# Mutating a nanobody against a Chloroflexota STAS domain protein

The starting design was a 120-residue nanobody (VHH) modelled against a STAS domain-containing protein from Chloroflexota. All structures and binding outcomes here were computed, and none came from an assay.

Target: MSDSESSICLHPNGYIEVIFRGVVRSSRLAELIEEAQRLSEKYSSINVLIDGRNGATSRTARSFSTMMRMGRFPNVTQLIILTTDDPARIDAIRGPGVVTSILTSALGFRPIYTSDEAEARRLAAKK

Starting nanobody: QVQLQESGGGLVQAGGSLRLSCAASGSISNIFVAGWYRQAPGKQRELVAAITIDGFAVYANSVKGRFTISRDNAANTVYLQMNSLKPEDTAVYYCNVMKAVGPRRRQGYWGQGTQVTVSS

In silico complex, binder last:
């Protein structure tokens, strides 16, 4: 699955939705970061849902460096990570940990992880 | 302020091993990631490996499988075990940490660097 199919949008229920597809390389990650910043700057407070069930950021130094250089989200209130509980897919698509570790440590967030899509969307829409 | 003290560099034959250490002191609360960068003559500084406070590690493709980053939280020290060294690993290696210094504010600190030279 190509990382060019990864996407970001403002969801109708009032949160930013990021969908990872495949292994997200650093150049695609940079594009997603820029769009997340553009979308979030319109709000004093907004939540982000990351759907990592079918994709993740690459586990490389280059992706890490990209997040450290660019990953500033001053208006993001809460980060919800929708994961898979399938052990085989977890091993193949490990990536949200880099983003999550940075956000947990640097931004004072404690992201909420769930494999329940309905719960994830409910949490993301919450104010 | 964070002070970083690097050690463990030196001259080694190709195929050999070295272990770099980086001890952090001073205002070390809220350090969320530590890592090793390297710079060879005439090249830009590049990330070699980094490790988060939660233990998640990343590596440059050129060192994956040969280098291992680890940390000792009690000693506030980060290590880089470098095995199967190659002449192209020759560089000055720098320790770097990132500290959260306020709401959504981050500050980086650098060591002075330690030379690693790998002879063929």
């Amino acid at each position: 699955m190509s990382d060019s199919e990864s996407s970001i949008c403002l969801h109708p229920n009032g949160y930013i939705e990021v969908i990872f597809r495949g292994v997200v390389r650093s150049s695609r990650l940079a594009e997603l970061i820029e769009e997340a910043q553009r979308l979030s700057e319109k709000y004093s407070s907004i939540n982000v849902l990351i759907d990592g069930r079918n994709g993740a950021t690459s586990r490389t130094a280059r992706s890490f460096s990209t997040m450290m250089r660019m990953g500033r989200f001053p208006n993001v209130t809460q980060l919800i990570i929708l994961t898979t509980d399938d052990p085989a897919r977890i091993d193949a698509i490990r990536g949200p940990g880099v983003v999550t570790s940075i956000l947990t440590s640097a931004l004072g967030f404690r992201p909420i992880y769930t494999s329940d899509e309905a719960e994830a969307r409910r949490l993301a829409a919450k104010k | 302020q964070v002070q970083l003290q690097e050690s463990g560099g030196g001259l080694v034959q190709a195929g050999g091993s070295l272990r770099l250490s980086c001890a952090a002191s001073g205002s070390i609360s809220n350090i969320f990631v530590a890592g090793w960068y390297r710079q060879a003559p005439g090249k830009q500084r590049e990330l070699v490996a980094a490790i988060t406070i939660d233990g998640f590690a990343v590596y440059a493709n050129s060192v994956k499988g040969r280098f291992t980053i680890s940390r000792d939280n009690a000693a506030n020290t980060v290590y880089l075990q470098m095995n199967s060294l190659k002449p192209e690993d020759t560089a000055v290696y720098y320790c770097n940490v990132m500290k959260a210094v306020g709401p959504r504010r981050r500050q980086g600190y650098w060591g002075q660097g330690t030379q690693v030279t790998v002879s063929s």

Numbering ran sequentially along each chain, with no antibody scheme. Binder V33, L47, A50 and V58 formed a nonpolar patch against F64 on a target helix. Binder F32 and T52 rested on another helical stretch, at S105 and S101. In CDR3, M98 lay against target M68, while R104 hydrogen-bonded to the target backbone at P74 and V76, and R106 did so at M68 and G71.

Each mutant was compared with the reference, the best design up to that point.

## 1. F32Q/M98V

After F32Q/M98V, the nanobody was predicted to bind far more loosely. The mutations removed an aromatic ring from target S105 and shortened the side chain that had reached target M68. Lost packing was a plausible cause, but the mutant could not be placed reliably on the target.

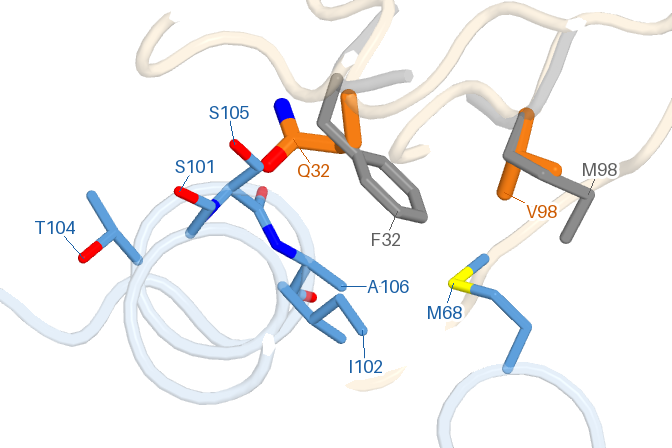
F32Q/M98V laid onto the reference pose, with old side chains gray, new ones orange and target residues, including M68 and S105, blue. Each close-up shows one of several predicted models, with close polar atoms joined by dashes; the text follows the consensus of the predictions, so the two can differ.

## 2. F32L/M98S

With F32L/M98S, the modelled association deteriorated sharply. Leucine kept binder position 32 nonpolar, but a small, polar serine was probably a poor substitute for methionine against target M68. No dependable pose emerged to check this.

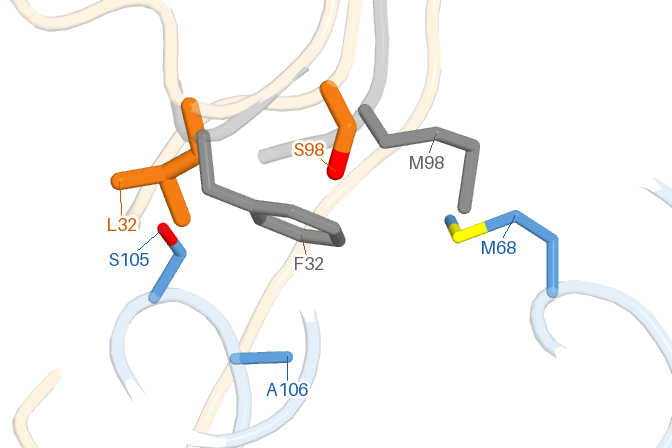
F32L/M98S laid onto the reference pose, near target M68, S105 and A106.

## 3. F32K/M98I

The F32K/M98I mutant was a much weaker predicted binder than the reference, and its placement was uncertain. Lysine brought charge to the position facing target S105. Isoleucine, though nonpolar, branches near the backbone and may have lacked methionine's flexible reach toward target M68.

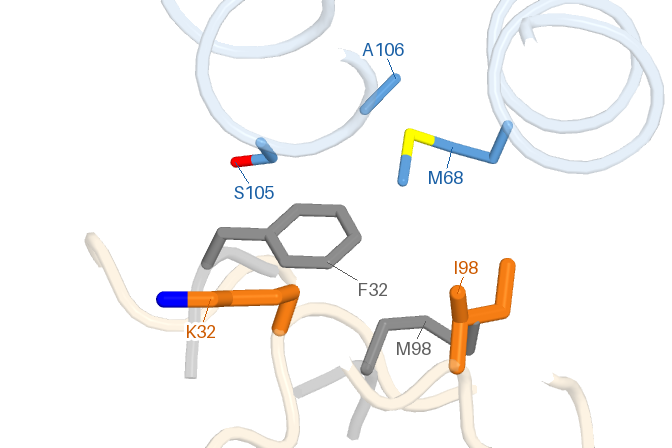
F32K/M98I beside target M68, S105 and A106.

## 4. A57I/R106N

After A57I/R106N, binding was expected to be far looser. Binder A57 had made no lasting contact, whereas R106 had bonded to the backbone of target M68 and G71, despite the like charge of target R72 nearby. Without a trustworthy pose, the loss could not be assigned to either mutation.

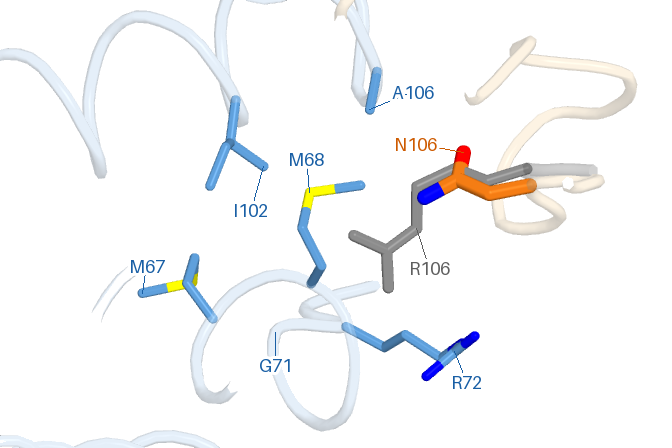
R106N laid onto the reference pose, near target M68, G71, R72 and A106.

## 5. F32L/D54N

With F32L/D54N, the computed association fell steeply, and no clear binding mode remained. Binder D54 had only grazed target S101, so losing the ring against target S105 seemed the likelier cause, although removing the aspartate's charge could also have mattered.

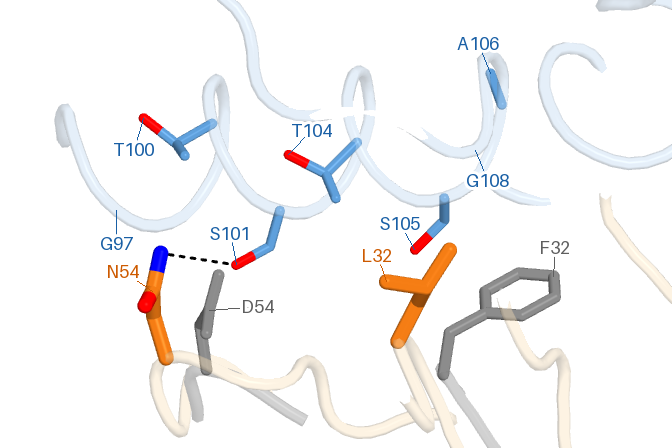
F32L/D54N beside target S101, T104 and S105.

## 6. A100S/R106K

The A100S/R106K mutant was predicted to be a weaker binder than the reference. Binder A100 had only brushed target S105. Lysine kept the charge of binder R106 but lacked its broad guanidinium group, which may have been needed to bridge the backbone at target M68 and G71. The new pose was too uncertain to tell.

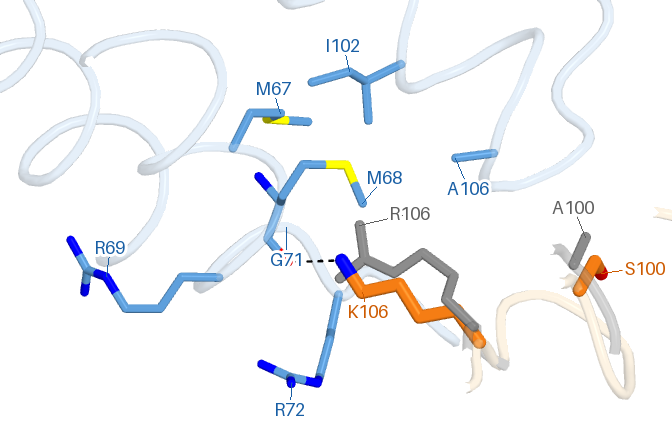
A100S/R106K with target M68, G71, R72 and A106.

## 7. G102R/R104G/R105V

After G102R/R104G/R105V, the nanobody was predicted to bind tighter, and this mutant replaced the starting design as the reference. Binder R104 had bonded to the backbone of target P74 and V76. G104 instead used its own backbone to hydrogen-bond with that of target F73 and L107.

Binder positions 102 and 105, previously without steady contacts, now engaged target P74, with R102 bonding to its backbone and V105 packing against it. Binder P103 also gained contact with target F109, T52 with S105, and F56 with S101. Glycine may have let CDR3 lie closer to the target, but no mutation was tested separately.

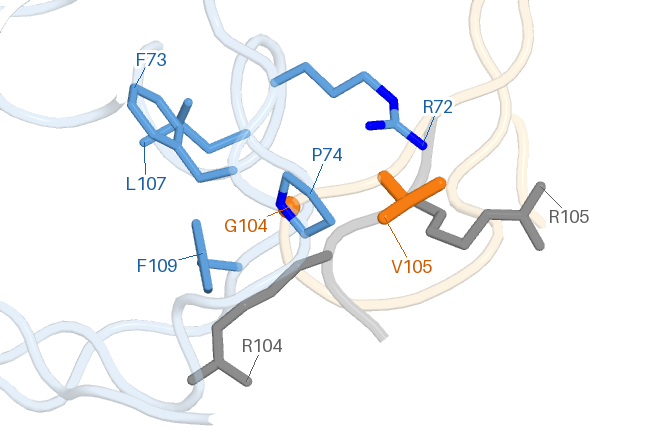
R104G and R105V with target R72, F73, P74, L107 and F109, the old binder laid onto the new pose.

## 8. F32N/A50W/Y59V

With F32N/A50W/Y59V, the modelled association worsened greatly, leaving no reliable pose. Binder A50 had sat against target F64, where tryptophan may have been too bulky. Binder F32 also gave up the ring that had met target S105, while Y59 had only skimmed target A61.

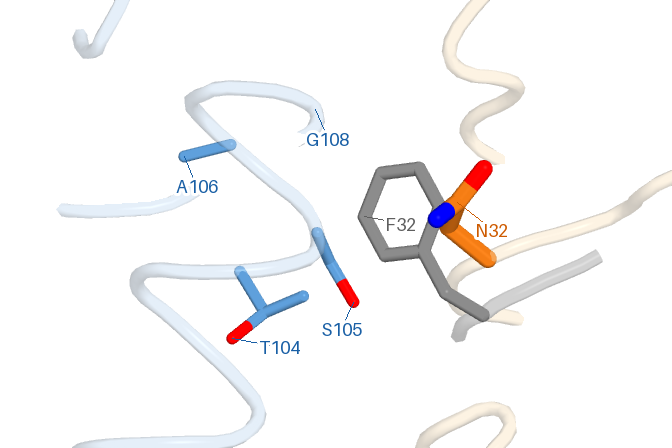
F32N beside target T104, S105, A106 and G108.

## 9. F32R/F56Y

The F32R/F56Y mutant was a stronger predicted binder and became the reference. Binder R32 kept the packing on target S105 and extended it to A106, suggesting that arginine's long side chain could stand in for a ring. Binder Y56 stayed on target S101 but left V98, and its hydroxyl may have suited the polar surroundings.

Elsewhere, binder T52 met target F64, D54 hydrogen-bonded to target S105, and R106 reached the backbone of target R69. The gain could have come from either mutation or from these wider adjustments.

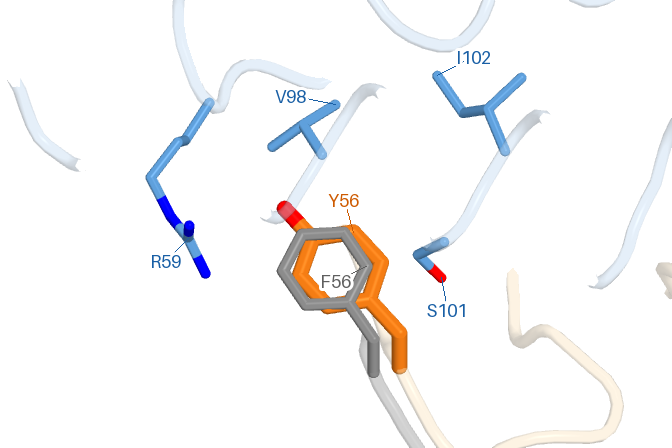
F56Y beside target R59, V98, S101 and I102.

## 10. R32F/M98I/R106N

After R32F/M98I/R106N, predicted binding was far looser, with no settled pose. The mutations disturbed binder R32's packing on target S105 and A106, M98's light touch on target M68, and R106's bonds to the backbone of target M68, R69 and G71. Their effects could not be separated.

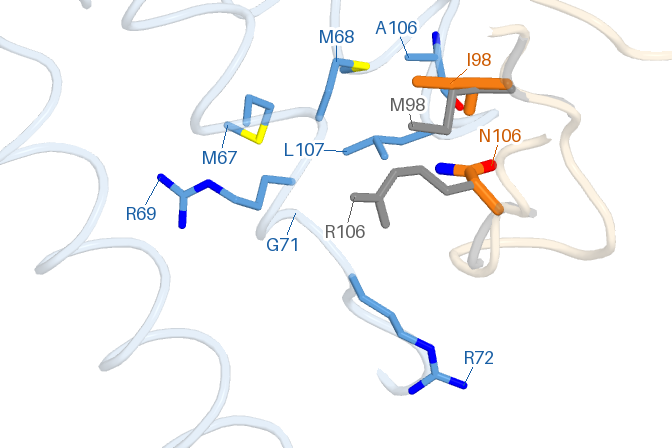
R106N and M98I laid onto the reference pose, near target M68, R69, G71 and L107.

## 11. A50I/I53V/R102K

With A50I/I53V/R102K, the computed association deteriorated severely, and the mutant found no convincing placement. The changes at binder I53, on target S105, and R102, bonded to target P74, were chemically conservative. Crowding of target F64 by a larger residue at binder position 50 was a reasonable guess, consistent with mutant 8.

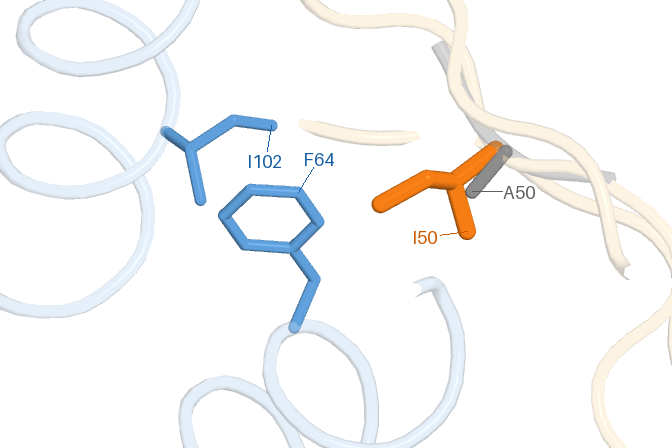
A50I beside target F64 and I102.

## 12. I28T/M98I

The I28T/M98I mutant was modelled as a much weaker binder than the reference and had no dependable pose. Binder I28 had lacked a steady contact and M98 had only grazed target M68, so the contacts did not explain the loss. A change in loop shape was possible.

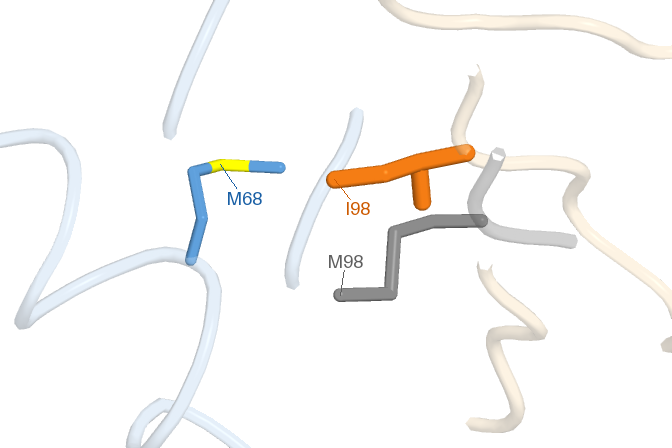
M98I beside target M68.

## 13. I53S/R106N

After I53S/R106N, the nanobody was expected to bind tighter, and both mutations were carried forward. Binder S53 let go of target S105. N106 gave up arginine's packing and its bonds to the backbone of target M68, R69 and G71, bonding instead to the backbone of target A106. Binder R32 gained target L107, L47 gained F64 and V105 gained R72, while T52 lost F64 and P103 lost G108.

Removing a positive charge near target R72 may have helped. However, R106N had also appeared in mutants 4 and 10, so any benefit either depended on context or had been outweighed there.

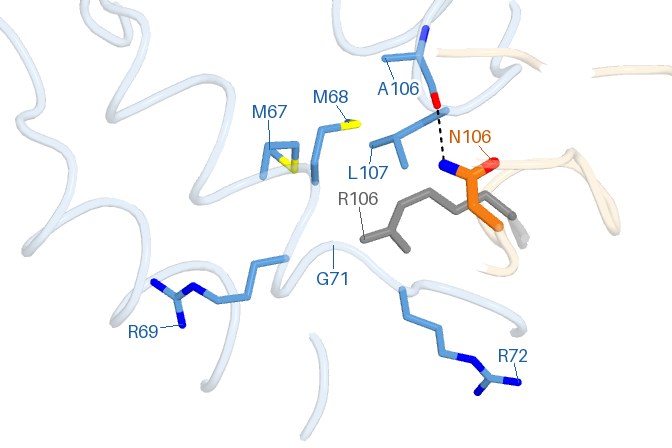
R106N with target M68, R69, G71, R72 and A106.

## 14. T52P/M98I/V101I

With T52P/M98I/V101I, the predicted association dropped sharply, and the pose became uncertain. Binder T52 had rested on target S105, M98 had scarcely met target M68, and V101 had no steady partner. Proline removes a backbone NH and restricts the chain, so it may have distorted CDR2.

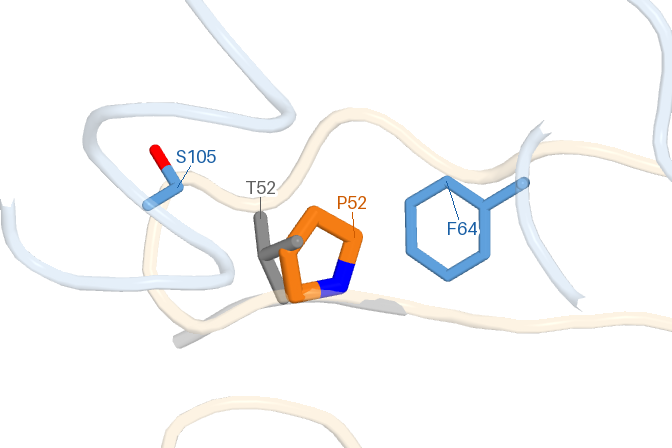
T52P laid onto the reference pose, near target F64 and S105.

## 15. M98I/G108P

The M98I/G108P mutant was a far weaker computed binder than the reference and could not be placed with confidence. Binder M98 had made only marginal contact with target M68, and binder G108 none that persisted. Stiffening the base of CDR3 might have shifted the loop, but the contacts offered no explanation.

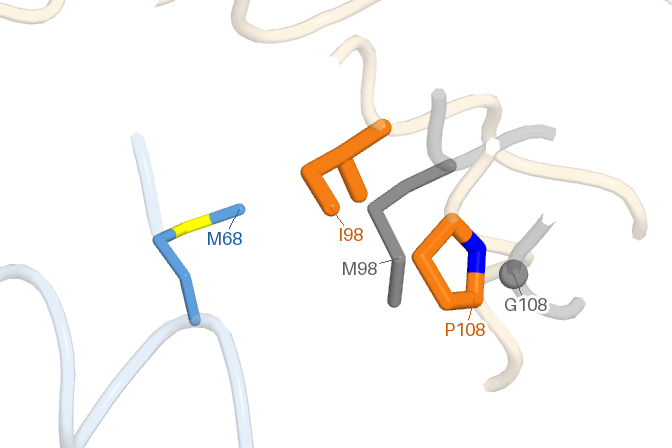
M98I/G108P with target M68.

## 16. T52P/V101I

After T52P/V101I, binding was predicted to be much looser, again without a reliable pose. Binder M98 was intact, so this pair did harm even without the M98I of mutant 14. Of the two positions, only 52 had been in steady contact, at target S105.

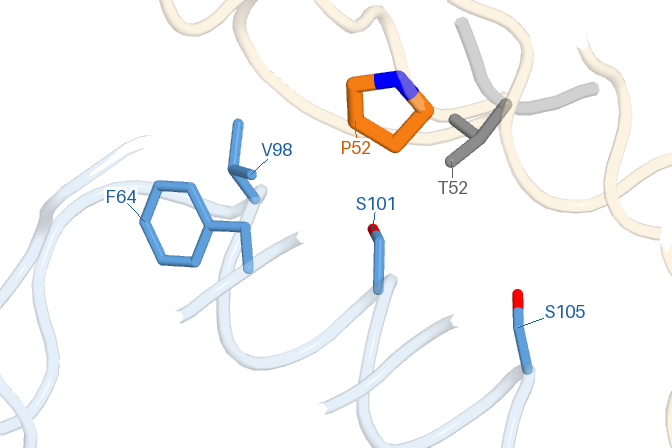
T52P beside target F64, V98, S101 and S105.

## 17. M98I/V101I

With M98I/V101I, the modelled association worsened greatly. Binder I98 packed against target M68, which methionine had only brushed, and I101 made no steady contact. However, binder N106 lost its bond to target A106, V105 left R72, and R32 traded L107 for S105, while P103 gained target G108. Closer local packing seemed to come at the expense of the wider interface.

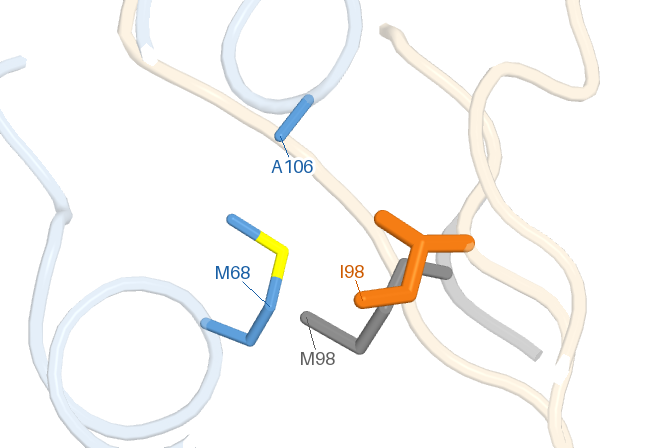
M98I beside target M68 and A106.

## 18. A34M/T52P

The A34M/T52P mutant was a much weaker predicted binder than the reference. Binder P52 still lay against target S105, and M34, like alanine, made no steady contact. The losses came elsewhere, as binder R32 left target L107, Y56 left F64 and V105 left R72. This suggested an indirect shift in how the loops sat.

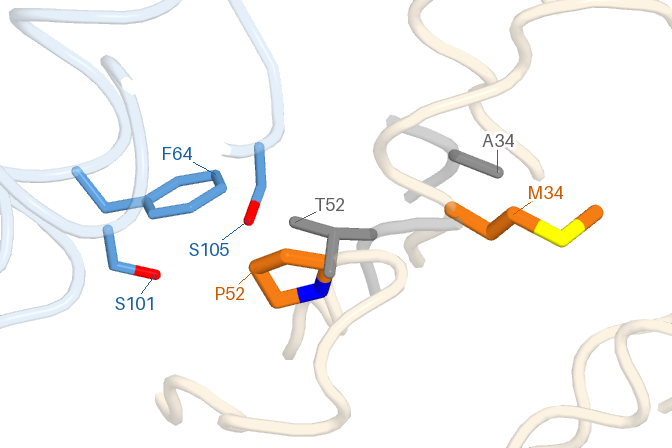
A34M/T52P with target F64, S101 and S105.

## The final design

Mutant 13 was the best design overall, carrying F32R/I53S/F56Y/G102R/R104G/R105V/R106N. It was predicted to bind far better than the starting design, with a confidently modelled interface.

Final nanobody: QVQLQESGGGLVQAGGSLRLSCAASGSISNIRVAGWYRQAPGKQRELVAAITSDGYAVYANSVKGRFTISRDNAANTVYLQMNSLKPEDTAVYYCNVMKAVRPGVNQGYWGQGTQVTVSS

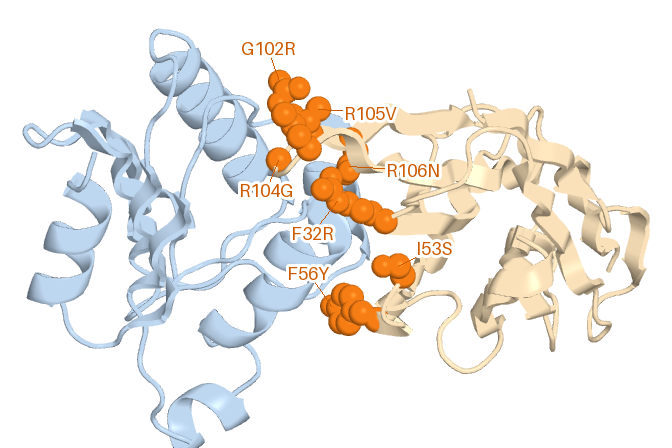
The final complex, with the target pale blue, the binder pale orange and side chains that differ from the start as orange spheres.

## What this target wanted from a binder

The predictions favored a nonpolar patch around target F64, built from binder V33, L47, V58, a small A50 and an aromatic Y56. Along target S105 to L107, they favored a long arginine at binder position 32, threonine at 52 and a hydrogen-bonding aspartate at 54. Binder position 53 did not need a contact.

In CDR3, the favored arrangement put R102 and V105 against target P74, and P103 against target F109. Glycine at binder position 104 paired backbone to backbone with target F73 and L107, and a neutral asparagine at 106 bonded to the backbone of target A106. The retained mutations arrived in groups, so their individual worth remained unknown.

The predictions disfavored every mutant that enlarged binder A50, put proline at 52 or 108, carried V101I, or replaced M98, even where that methionine hardly met the target. The same held for every residue tried at binder position 32 other than phenylalanine or arginine. None of these changes was tested alone, but together they argued for preserving both the fit around target F64 and the residues likely to shape the binding loops.